The starting design is a 113-residue nanobody (VHH) that sits against a mostly helical face of its target, a co-chaperone DjlA N-terminal domain-containing protein from Bacteroidales.

Target sequence: MDFLEQFVTLTVATVKADREMSQKEIDTIVLLAEGLKLDTETVAKAIKTKMYQHDSAEAIARSVAAENKLVIMQACILVALADNKLKMQEVEFLNKINAALGLPQAAFVLAIASVCQNNPQIEIEGNVTNSDKKD

Starting design: QVQLQESGGGLVQPGGSLRLSCAASGTSSLSVFVGWYRQAPGKERELVASILLLGLKNYAESVEGRFTISRDNVKNTLYLQMNSLKPEDTAMYYCRDFFSGSWGQGTQVTVSS

The predicted pose of the binder on its target:
């Protein structure tokens, strides 16, 4: 399985994880693919195929070459955040993928924190109100 | 919304060097995934280089070894160091945010004798 297929499989699996799939998440996969020098027509066709396949995302993540692990993890995080929300189903899935990639849990936490710091409009499920400050 | 502003373009002789900069204006930070495109007269925009916040850089085959993409997260600025410039590098250069899809306005690079 080449990098394009790994990228599409794992980012599509991220879209599937929250069961509230959005076109914005899918559009983000294509935009990231363009920035990664992937052929965007090939990626778009692969998205359609992978949407209806049941691949083992963990097994595919374990096969990712060392130089591509951080790319894959960041891509999945950005896809999950495409609608400016990070849901618990997505957090659980992303943590599982980070572990299957063989990345430390600190790497996962840092990657999410970096994306949120650079994108303050993003809401994380469970960080909901200023009322948390009243205690 | 990220607003991007390029600078550092100009006229240079073949074999010369330029350093392009892209700053995020009106916002607090440069995006996690950013890059440079170029558009020569009569051609489509093409990806020149891209960089992720955590590590990976990609280059078009035509510029690999001559151009270096980098980012300064303290200055919130993206750079493109262009060395050994050739006439075929003449183009309008744009920075892009691959998360929002936003484009800069462009800076002209002209390589001629």
């Amino acid at each position: 399985m080449d990098f394009l297929e790994q990228f599409v499989t794992l980012t599509v699996a991220t879209v599937k994880a929250d069961r509230e799939m959005s076109q914005k998440e899918i559009d983000t996969i294509v935009l990231l693919a363009e920035g990664l020098k992937l052929d965007t027509e090939t990626v778009a066709k692969a998205i359609k195929t992978k949407m209806y396949q049941h691949d083992s995302a963990e097994a595919i993540a374990r096969s990712v070459a060392a130089e591509n692990k951080l790319v894959i993890m960041q891509a999945c995080i950005l896809v999950a955040l495409a609608d400016n929300k990070l849901k618990m189903q997505e957090v659980e899935f992303l943590n599982k993928i980070n572990a299957a990639l063989g990345l430390p849990q600190a790497a996962f936490v840092l990657a999410i924190a970096s994306v949120c710091q650079n994108n303050p409009q993003i809401e994380i499920e469970g960080n909901v109100t200023n009322s948390d400050k009243k205690d | 919304q990220v607003q991007l502003q390029e600078s550092g373009g100009g006229l240079v002789q073949p074999g010369g060097s330029l350093r392009l900069s892209c700053a995020a204006s009106g916002t607090s930070s440069l995006s996690v995934f950013v890059g440079w495109y170029r558009q020569a007269p009569g051609k489509e925009r093409e990806l020149v280089a891209s960089i992720l916040l955590l590590g990976l850089k990609n280059y078009a085959e035509s510029v690999e070894g001559r151009f270096t993409i980098s980012r300064d997260n303290v200055k919130n600025t993206l750079y493109l160091q262009m060395n050994s410039l050739k006439p075929e590098d003449t183009a309008m250069y744009y920075c892009r945010d691959f998360f929002s899809g936003s484009w800069g306005q462009g800076t002209q690079v002209t390589v001629s004798s």

Every structure and binding outcome here comes from computation, and none has been measured. Residues are numbered sequentially along each chain, without an antibody numbering scheme.

All three binder loops take part. Val32 and Phe33 in CDR1, with Phe98 and Phe99 in CDR3, cover a leucine-rich surface that includes target Leu31, Leu32, Leu36, Leu78 and Leu81. CDR2 lies along target Val71 and Gln74 and reaches the loop residue Lys37. The binder's framework contributes too, with Tyr37 hydrogen bonding to target Glu34 and Leu47 resting on target Gly35 and Lys37. Each round mutates the working design, meaning the best one so far, and is compared with it.

## Round 1: Asn58→Leu

The predicted affinity with Asn58→Leu falls far below that of the working design. In CDR2, Asn58 lies against target Lys37, whereas the leucine variant cannot be placed reliably on the target. Leucine is similar in size but has no polar groups, so it may be a poorer neighbour for a charged loop residue.

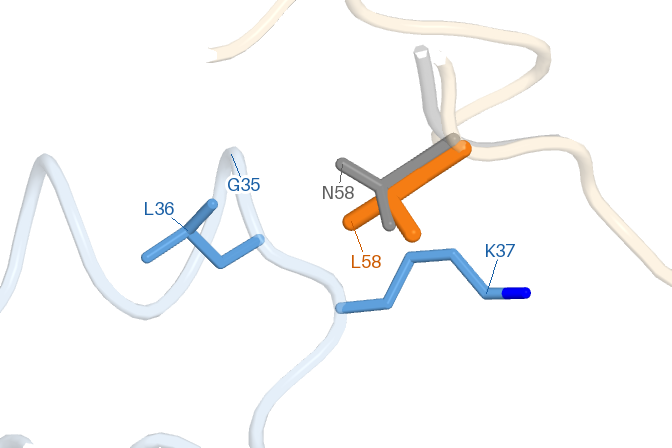
Asn58→Leu overlaid on the earlier pose, with the old side chain in gray, the new one in orange, and target Gly35, Leu36 and Lys37 in blue. Only one of the repeated predictions is pictured each time, with dashes for its possible hydrogen bonds; the text follows the consensus of the predictions, so the two can differ.

## Round 2: Phe99→Arg

Judged against the working design, the Phe99→Arg variant's modelled hold on the target is far looser. Phe99 in CDR3 nestles among target Leu78, Leu81, Ala82 and Asn119, and with arginine no dependable binding mode emerges. The likely cost is trading a broad nonpolar ring for a charge in a mostly greasy patch.

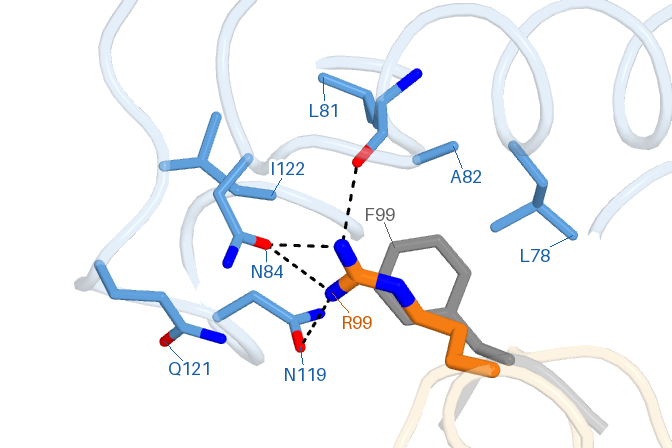
Phe99→Arg, with target residues including Leu78, Leu81, Ala82 and Asn119.

## Round 3: Ser50→Pro

The computed binding outcome for Ser50→Pro, relative to the working design, is a large loss. Ser50 in CDR2 hydrogen bonds to the backbone of target Gly35. Proline has no hydroxyl to make that bond and could also distort the binder's own strand. The variant's placement is too uncertain to separate these effects.

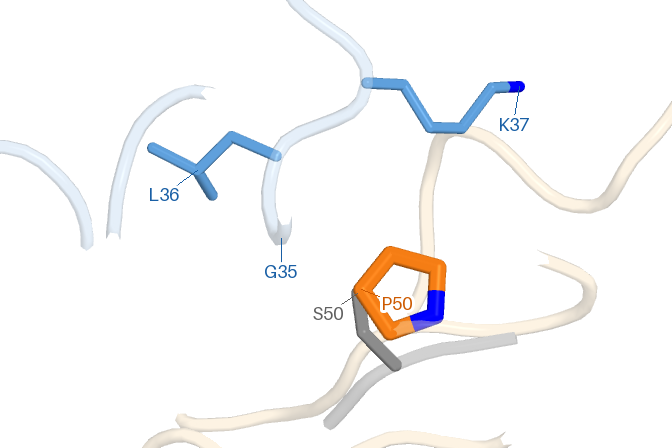
Ser50→Pro superimposed on the earlier pose, beside target Gly35, Leu36 and Lys37.

## Round 4: Gly101→Asp

Gly101→Asp is predicted to weaken binding sharply. Gly101 in CDR3 only grazes target Leu31, so lost contact hardly explains why the variant has no clear docking position. A carboxylate may be unwelcome beside leucine, or the loop may need the backbone freedom of glycine.

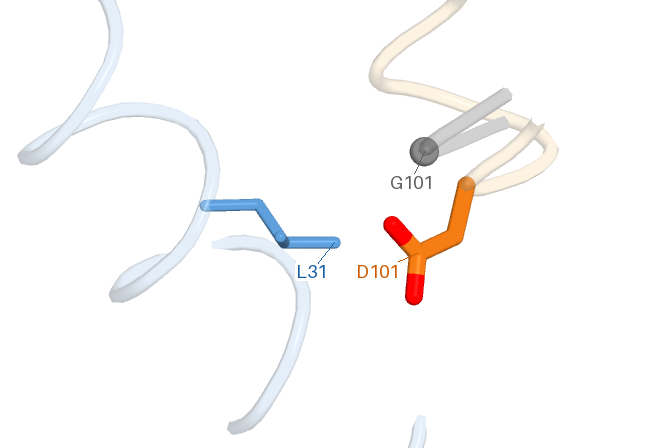
Gly101→Asp next to target Leu31.

## Round 5: Asp97→Met

With Asp97→Met on the binder, expected binding is far down on the working design. This CDR3 aspartate makes only marginal contact with target Leu31, yet the methionine variant gives no trustworthy complex. The contacts do not account for that, though Asp97 might help shape the loop from within.

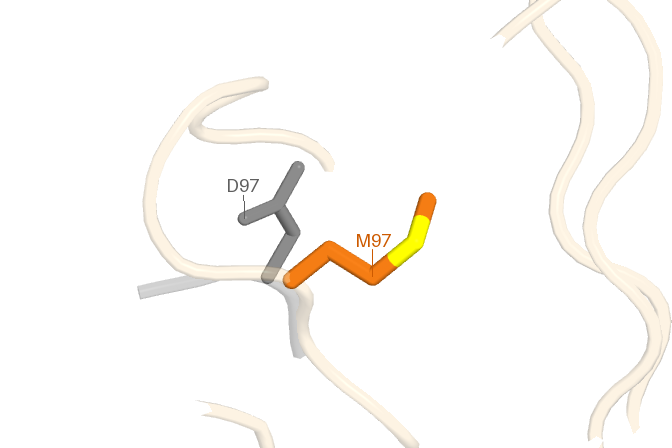
Asp97→Met overlaid on the earlier pose, with no target residue near enough to draw.

## Round 6: Phe98→His

The affinity computed for Phe98→His trails that of the working design by a wide margin. Phe98 in CDR3 lies over target Leu31 and Gly35, where glycine's lack of a side chain leaves room for a ring against the helix. Histidine is smaller and more polar, which may be why the variant finds no convincing fit.

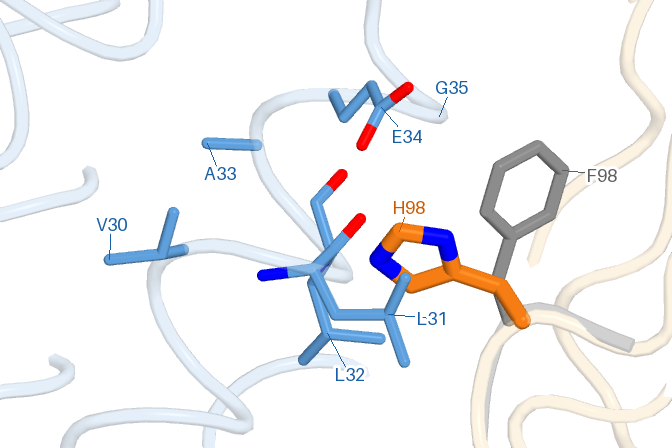
Phe98→His superimposed on the earlier pose, along target Val30 through Gly35.

## Round 7: Phe33→Trp

Compared with the working design, the Phe33→Trp variant has a much looser predicted grip. Phe33 in CDR1 fits against target Leu32, Gly35 and Leu36, and with tryptophan the arrangement of the complex becomes uncertain. The side chain is still aromatic, so the result suggests that there is too little room for a larger ring system.

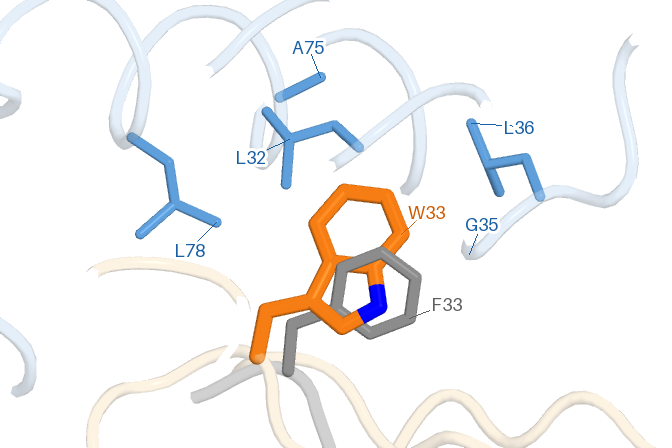
Phe33→Trp among target Leu32, Gly35, Leu36, Ala75 and Leu78.

## Round 8: Phe98→Ile

For Phe98→Ile, the modelled result is a heavy loss of binding against the working design. The ring that covers target Leu31 and Gly35 is gone, and no reliable pose remains. Since nonpolar isoleucine and flat histidine both fare badly, the site probably wants the two properties together, as phenylalanine offers.

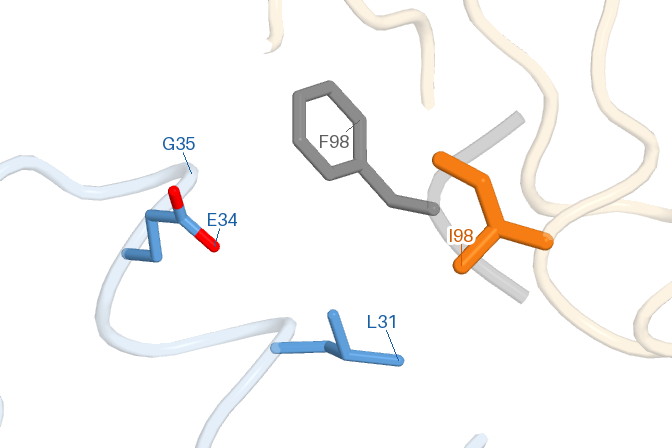
Phe98→Ile beside target Leu31, Glu34 and Gly35.

## Round 9: Phe99→Leu

Phe99→Leu greatly weakens predicted binding. Leucine keeps the position hydrophobic, but the variant cannot be docked with any assurance. Removing the ring is therefore costly even without adding a charge. Perhaps a shorter, branched side chain cannot span target Leu78, Leu81, Ala82 and Asn119 as phenylalanine does.

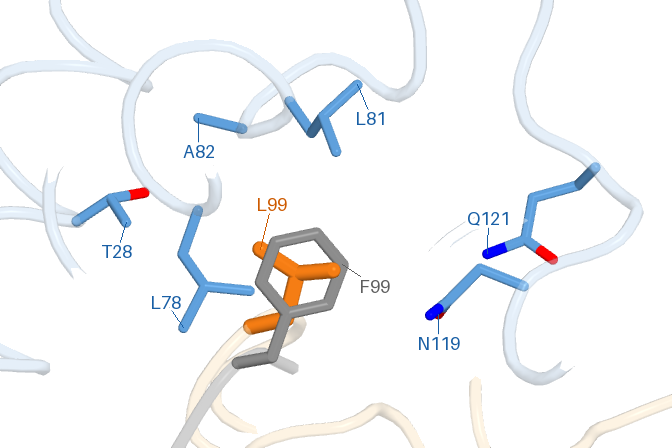
Phe99→Leu, with target residues including Leu78, Leu81, Ala82 and Asn119.

## Round 10: Phe33→Tyr

Putting Phe33→Tyr on the binder sends computed binding far below that of the working design. Only a hydroxyl is added to the ring that meets target Leu32, Gly35 and Leu36, yet the complex is no longer well defined. Together with the tryptophan result, this points to a snug, nonpolar site with little tolerance for extra bulk or polarity.

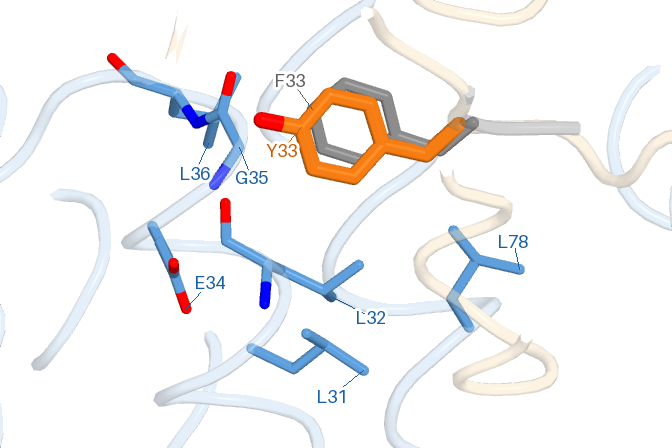
Phe33→Tyr overlaid on the earlier pose, near target Leu32, Gly35, Leu36 and their neighbours.

## Round 11: Gly101→Met

The affinity expected from Gly101→Met lags far behind that of the working design. Methionine could in principle build on glycine's glancing contact with target Leu31, but no credible binding mode appears. With both a charged and a nonpolar replacement losing badly, tight space or loop geometry is a likelier cause than charge.

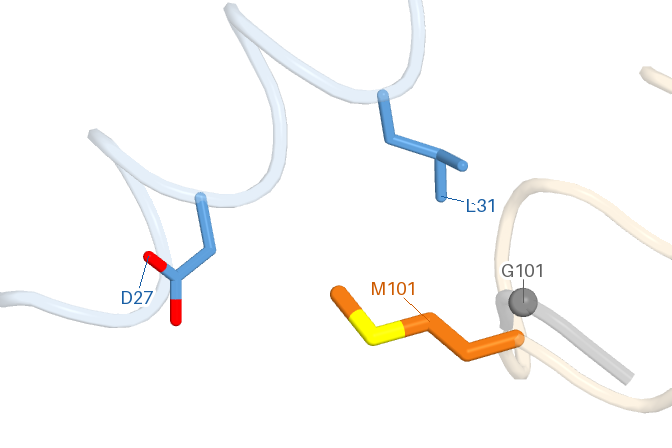
Gly101→Met with target Asp27 and Leu31.

## Round 12: Leu53→Pro

Set against the working design, the Leu53→Pro variant is modelled to hold the target far more loosely. Leu53 in CDR2 leans on target Ser114, while the proline variant's position is unresolved. Proline restricts the backbone and removes its amide hydrogen, which could disturb the neighbouring hydrogen bond from binder Leu54 to target Gln74.

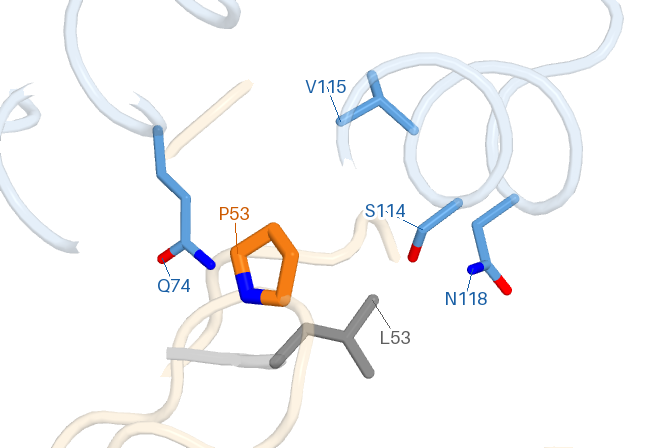
Leu53→Pro with target Gln74, Ser114, Val115 and Asn118.

## Round 13: Arg96→Asn

The predicted outcome for Arg96→Asn is a large loss of binding relative to the working design. Arg96 in CDR3 forms a salt bridge with target Glu34. Asparagine is neutral and much shorter, and losing the charge pair plausibly explains why the variant lacks a reliable placement. The working design is still the starting sequence.

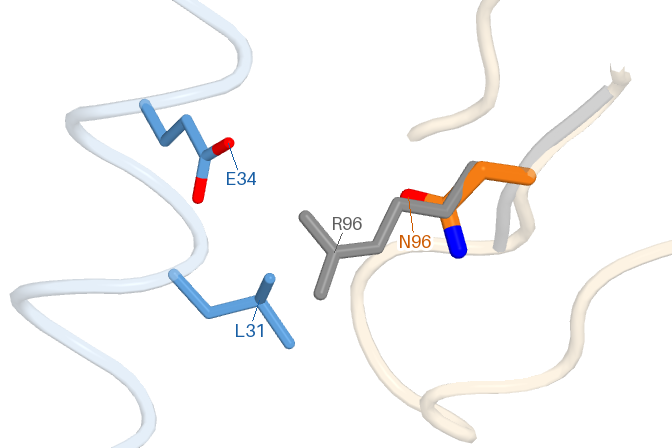
Arg96→Asn superimposed on the earlier pose, with target Leu31 and Glu34.

## Round 14: Tyr59→Gln

Tyr59→Gln greatly strengthens predicted binding. This CDR2 position hydrogen bonds to target Lys37 through its backbone both before and after the mutation. Elsewhere, binder Tyr37 loses its packing against target Glu34, so the contacts do not explain the gain. A smaller, flexible polar side chain may let this stretch settle more comfortably. Gln59 joins the working design.

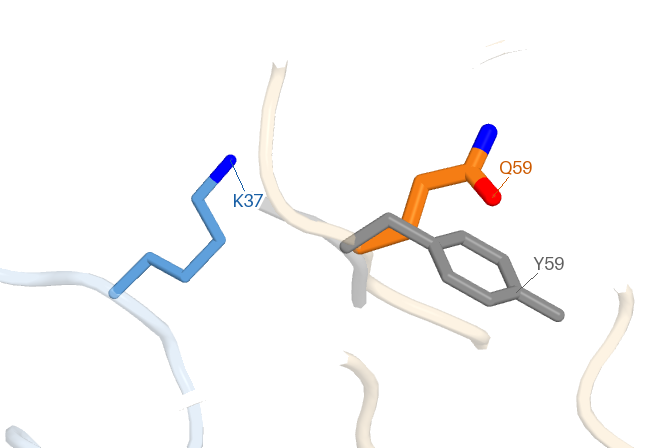
Tyr59→Gln beside target Lys37.

## Round 15: Val32→Ile

With Val32→Ile on the binder, modelled binding is down against the new working design. Val32 in CDR1 now touches target Gln74, Leu78 and Val115. Isoleucine keeps these and adds target Ala111, while binder Tyr37 regains its packing against target Glu34. The added contact does not pay off, possibly because the extra carbon crowds an already filled space, and valine stays.

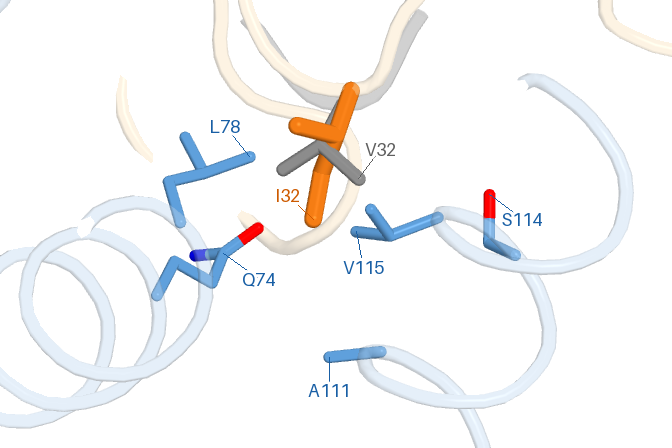
Val32→Ile among target Gln74, Leu78, Ala111, Ser114 and Val115.

## Round 16: Leu56→Gly

The affinity predicted for Leu56→Gly exceeds that of the working design. Leu56 in CDR2 rests on target Val71, and glycine gives up most of that contact. In exchange, the backbones of binder Leu53 and Gly55 gain hydrogen bonds to target Gln74, and binder Tyr37 again lies against target Glu34. Less bulk or more backbone freedom probably lets the loop close around Gln74. Gly56 is carried forward alongside Gln59.

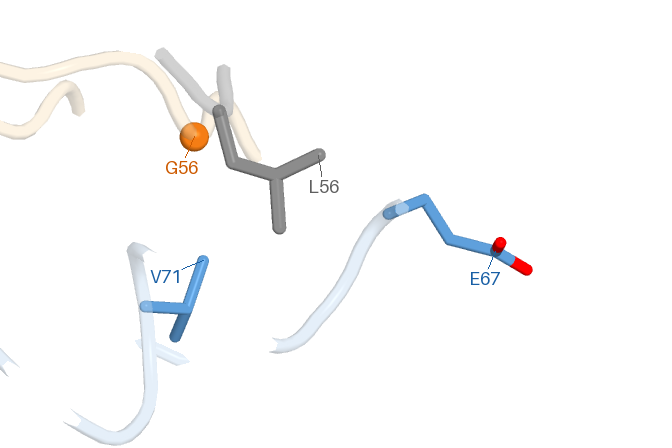
Leu56→Gly with target Glu67 and Val71.

## Round 17: Ser29→Gly

Judged against the working design, the Ser29→Gly variant's computed hold is about as firm. Ser29 in CDR1 hydrogen bonds to target Asn118, which glycine merely brushes. That bond seems to be worth little overall, as can happen when water is able to satisfy the same groups. The working design keeps its serine.

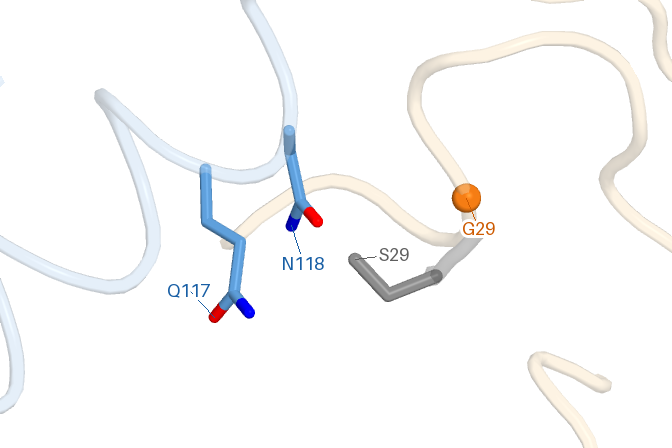
Ser29→Gly beside target Gln117 and Asn118.

## Round 18: Phe99→Met

The expected binding outcome for Phe99→Met, compared with the working design, is a loss. Methionine retains the ring's contacts with target Leu78, Leu81, Val115 and Asn119 but misses Ala82. Binder Val32 picks up target Gln74, while binder Ser29 loses its hydrogen bond to target Asn118. A flexible nonpolar chain appears to fill the site only partly, so Phe99 stays. The drop is milder than with arginine or leucine, although those were tried in the starting sequence.

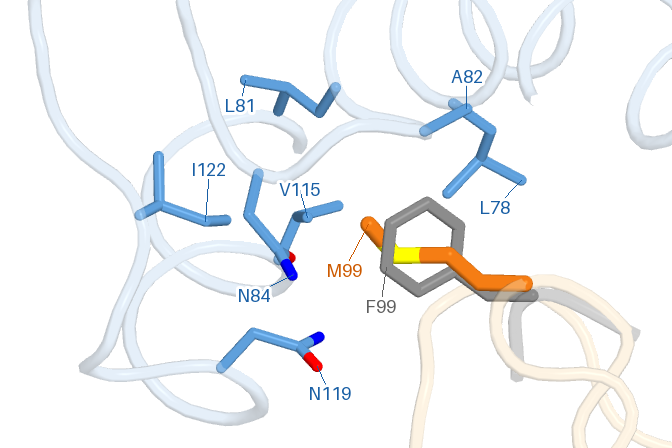
Phe99→Met, with target residues including Leu78, Leu81, Ala82, Val115 and Asn119.

## The resulting design and what the target wants

The best design overall carries Tyr59→Gln and Leu56→Gly. It is predicted to bind far better than the starting design, and its interface is modelled with confidence.

Final design: QVQLQESGGGLVQPGGSLRLSCAASGTSSLSVFVGWYRQAPGKERELVASILLLGGKNQAESVEGRFTISRDNVKNTLYLQMNSLKPEDTAMYYCRDFFSGSWGQGTQVTVSS

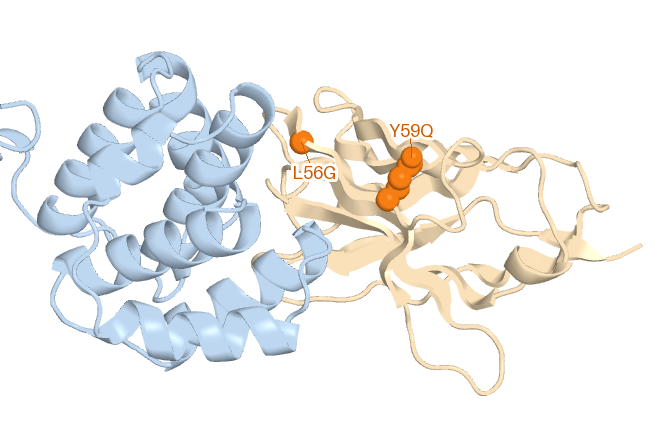
The whole final complex, with the target in pale blue, the binder in pale orange, and the Leu56→Gly and Tyr59→Gln sites as orange spheres.

The predictions favor a closely fitted core of phenylalanines on the binder: Phe33 against target Leu32, Gly35 and Leu36, Phe98 over target Leu31 and Gly35, and Phe99 in the patch around target Leu78, Leu81 and Ala82. Beside them, binder position 32 does better with valine than with isoleucine.

Around that core, they favor keeping the binder's polar partners, namely Arg96 for target Glu34, Ser50 for the backbone of target Gly35, and Asn58 beside target Lys37. In CDR2 they prefer glutamine to tyrosine at position 59, and glycine to leucine at position 56, where it accompanies backbone hydrogen bonds from binder residues 53 to 55 to target Gln74. Binder position 29 accepts serine or glycine about equally.

The changes to avoid in the binder, going by these predictions, are resizing the core rings or making them polar, putting proline at position 50 or 53, and removing the charge at position 96. Asp97 and Gly101 are also best left alone, since every replacement tried is costly even though they scarcely contact the target.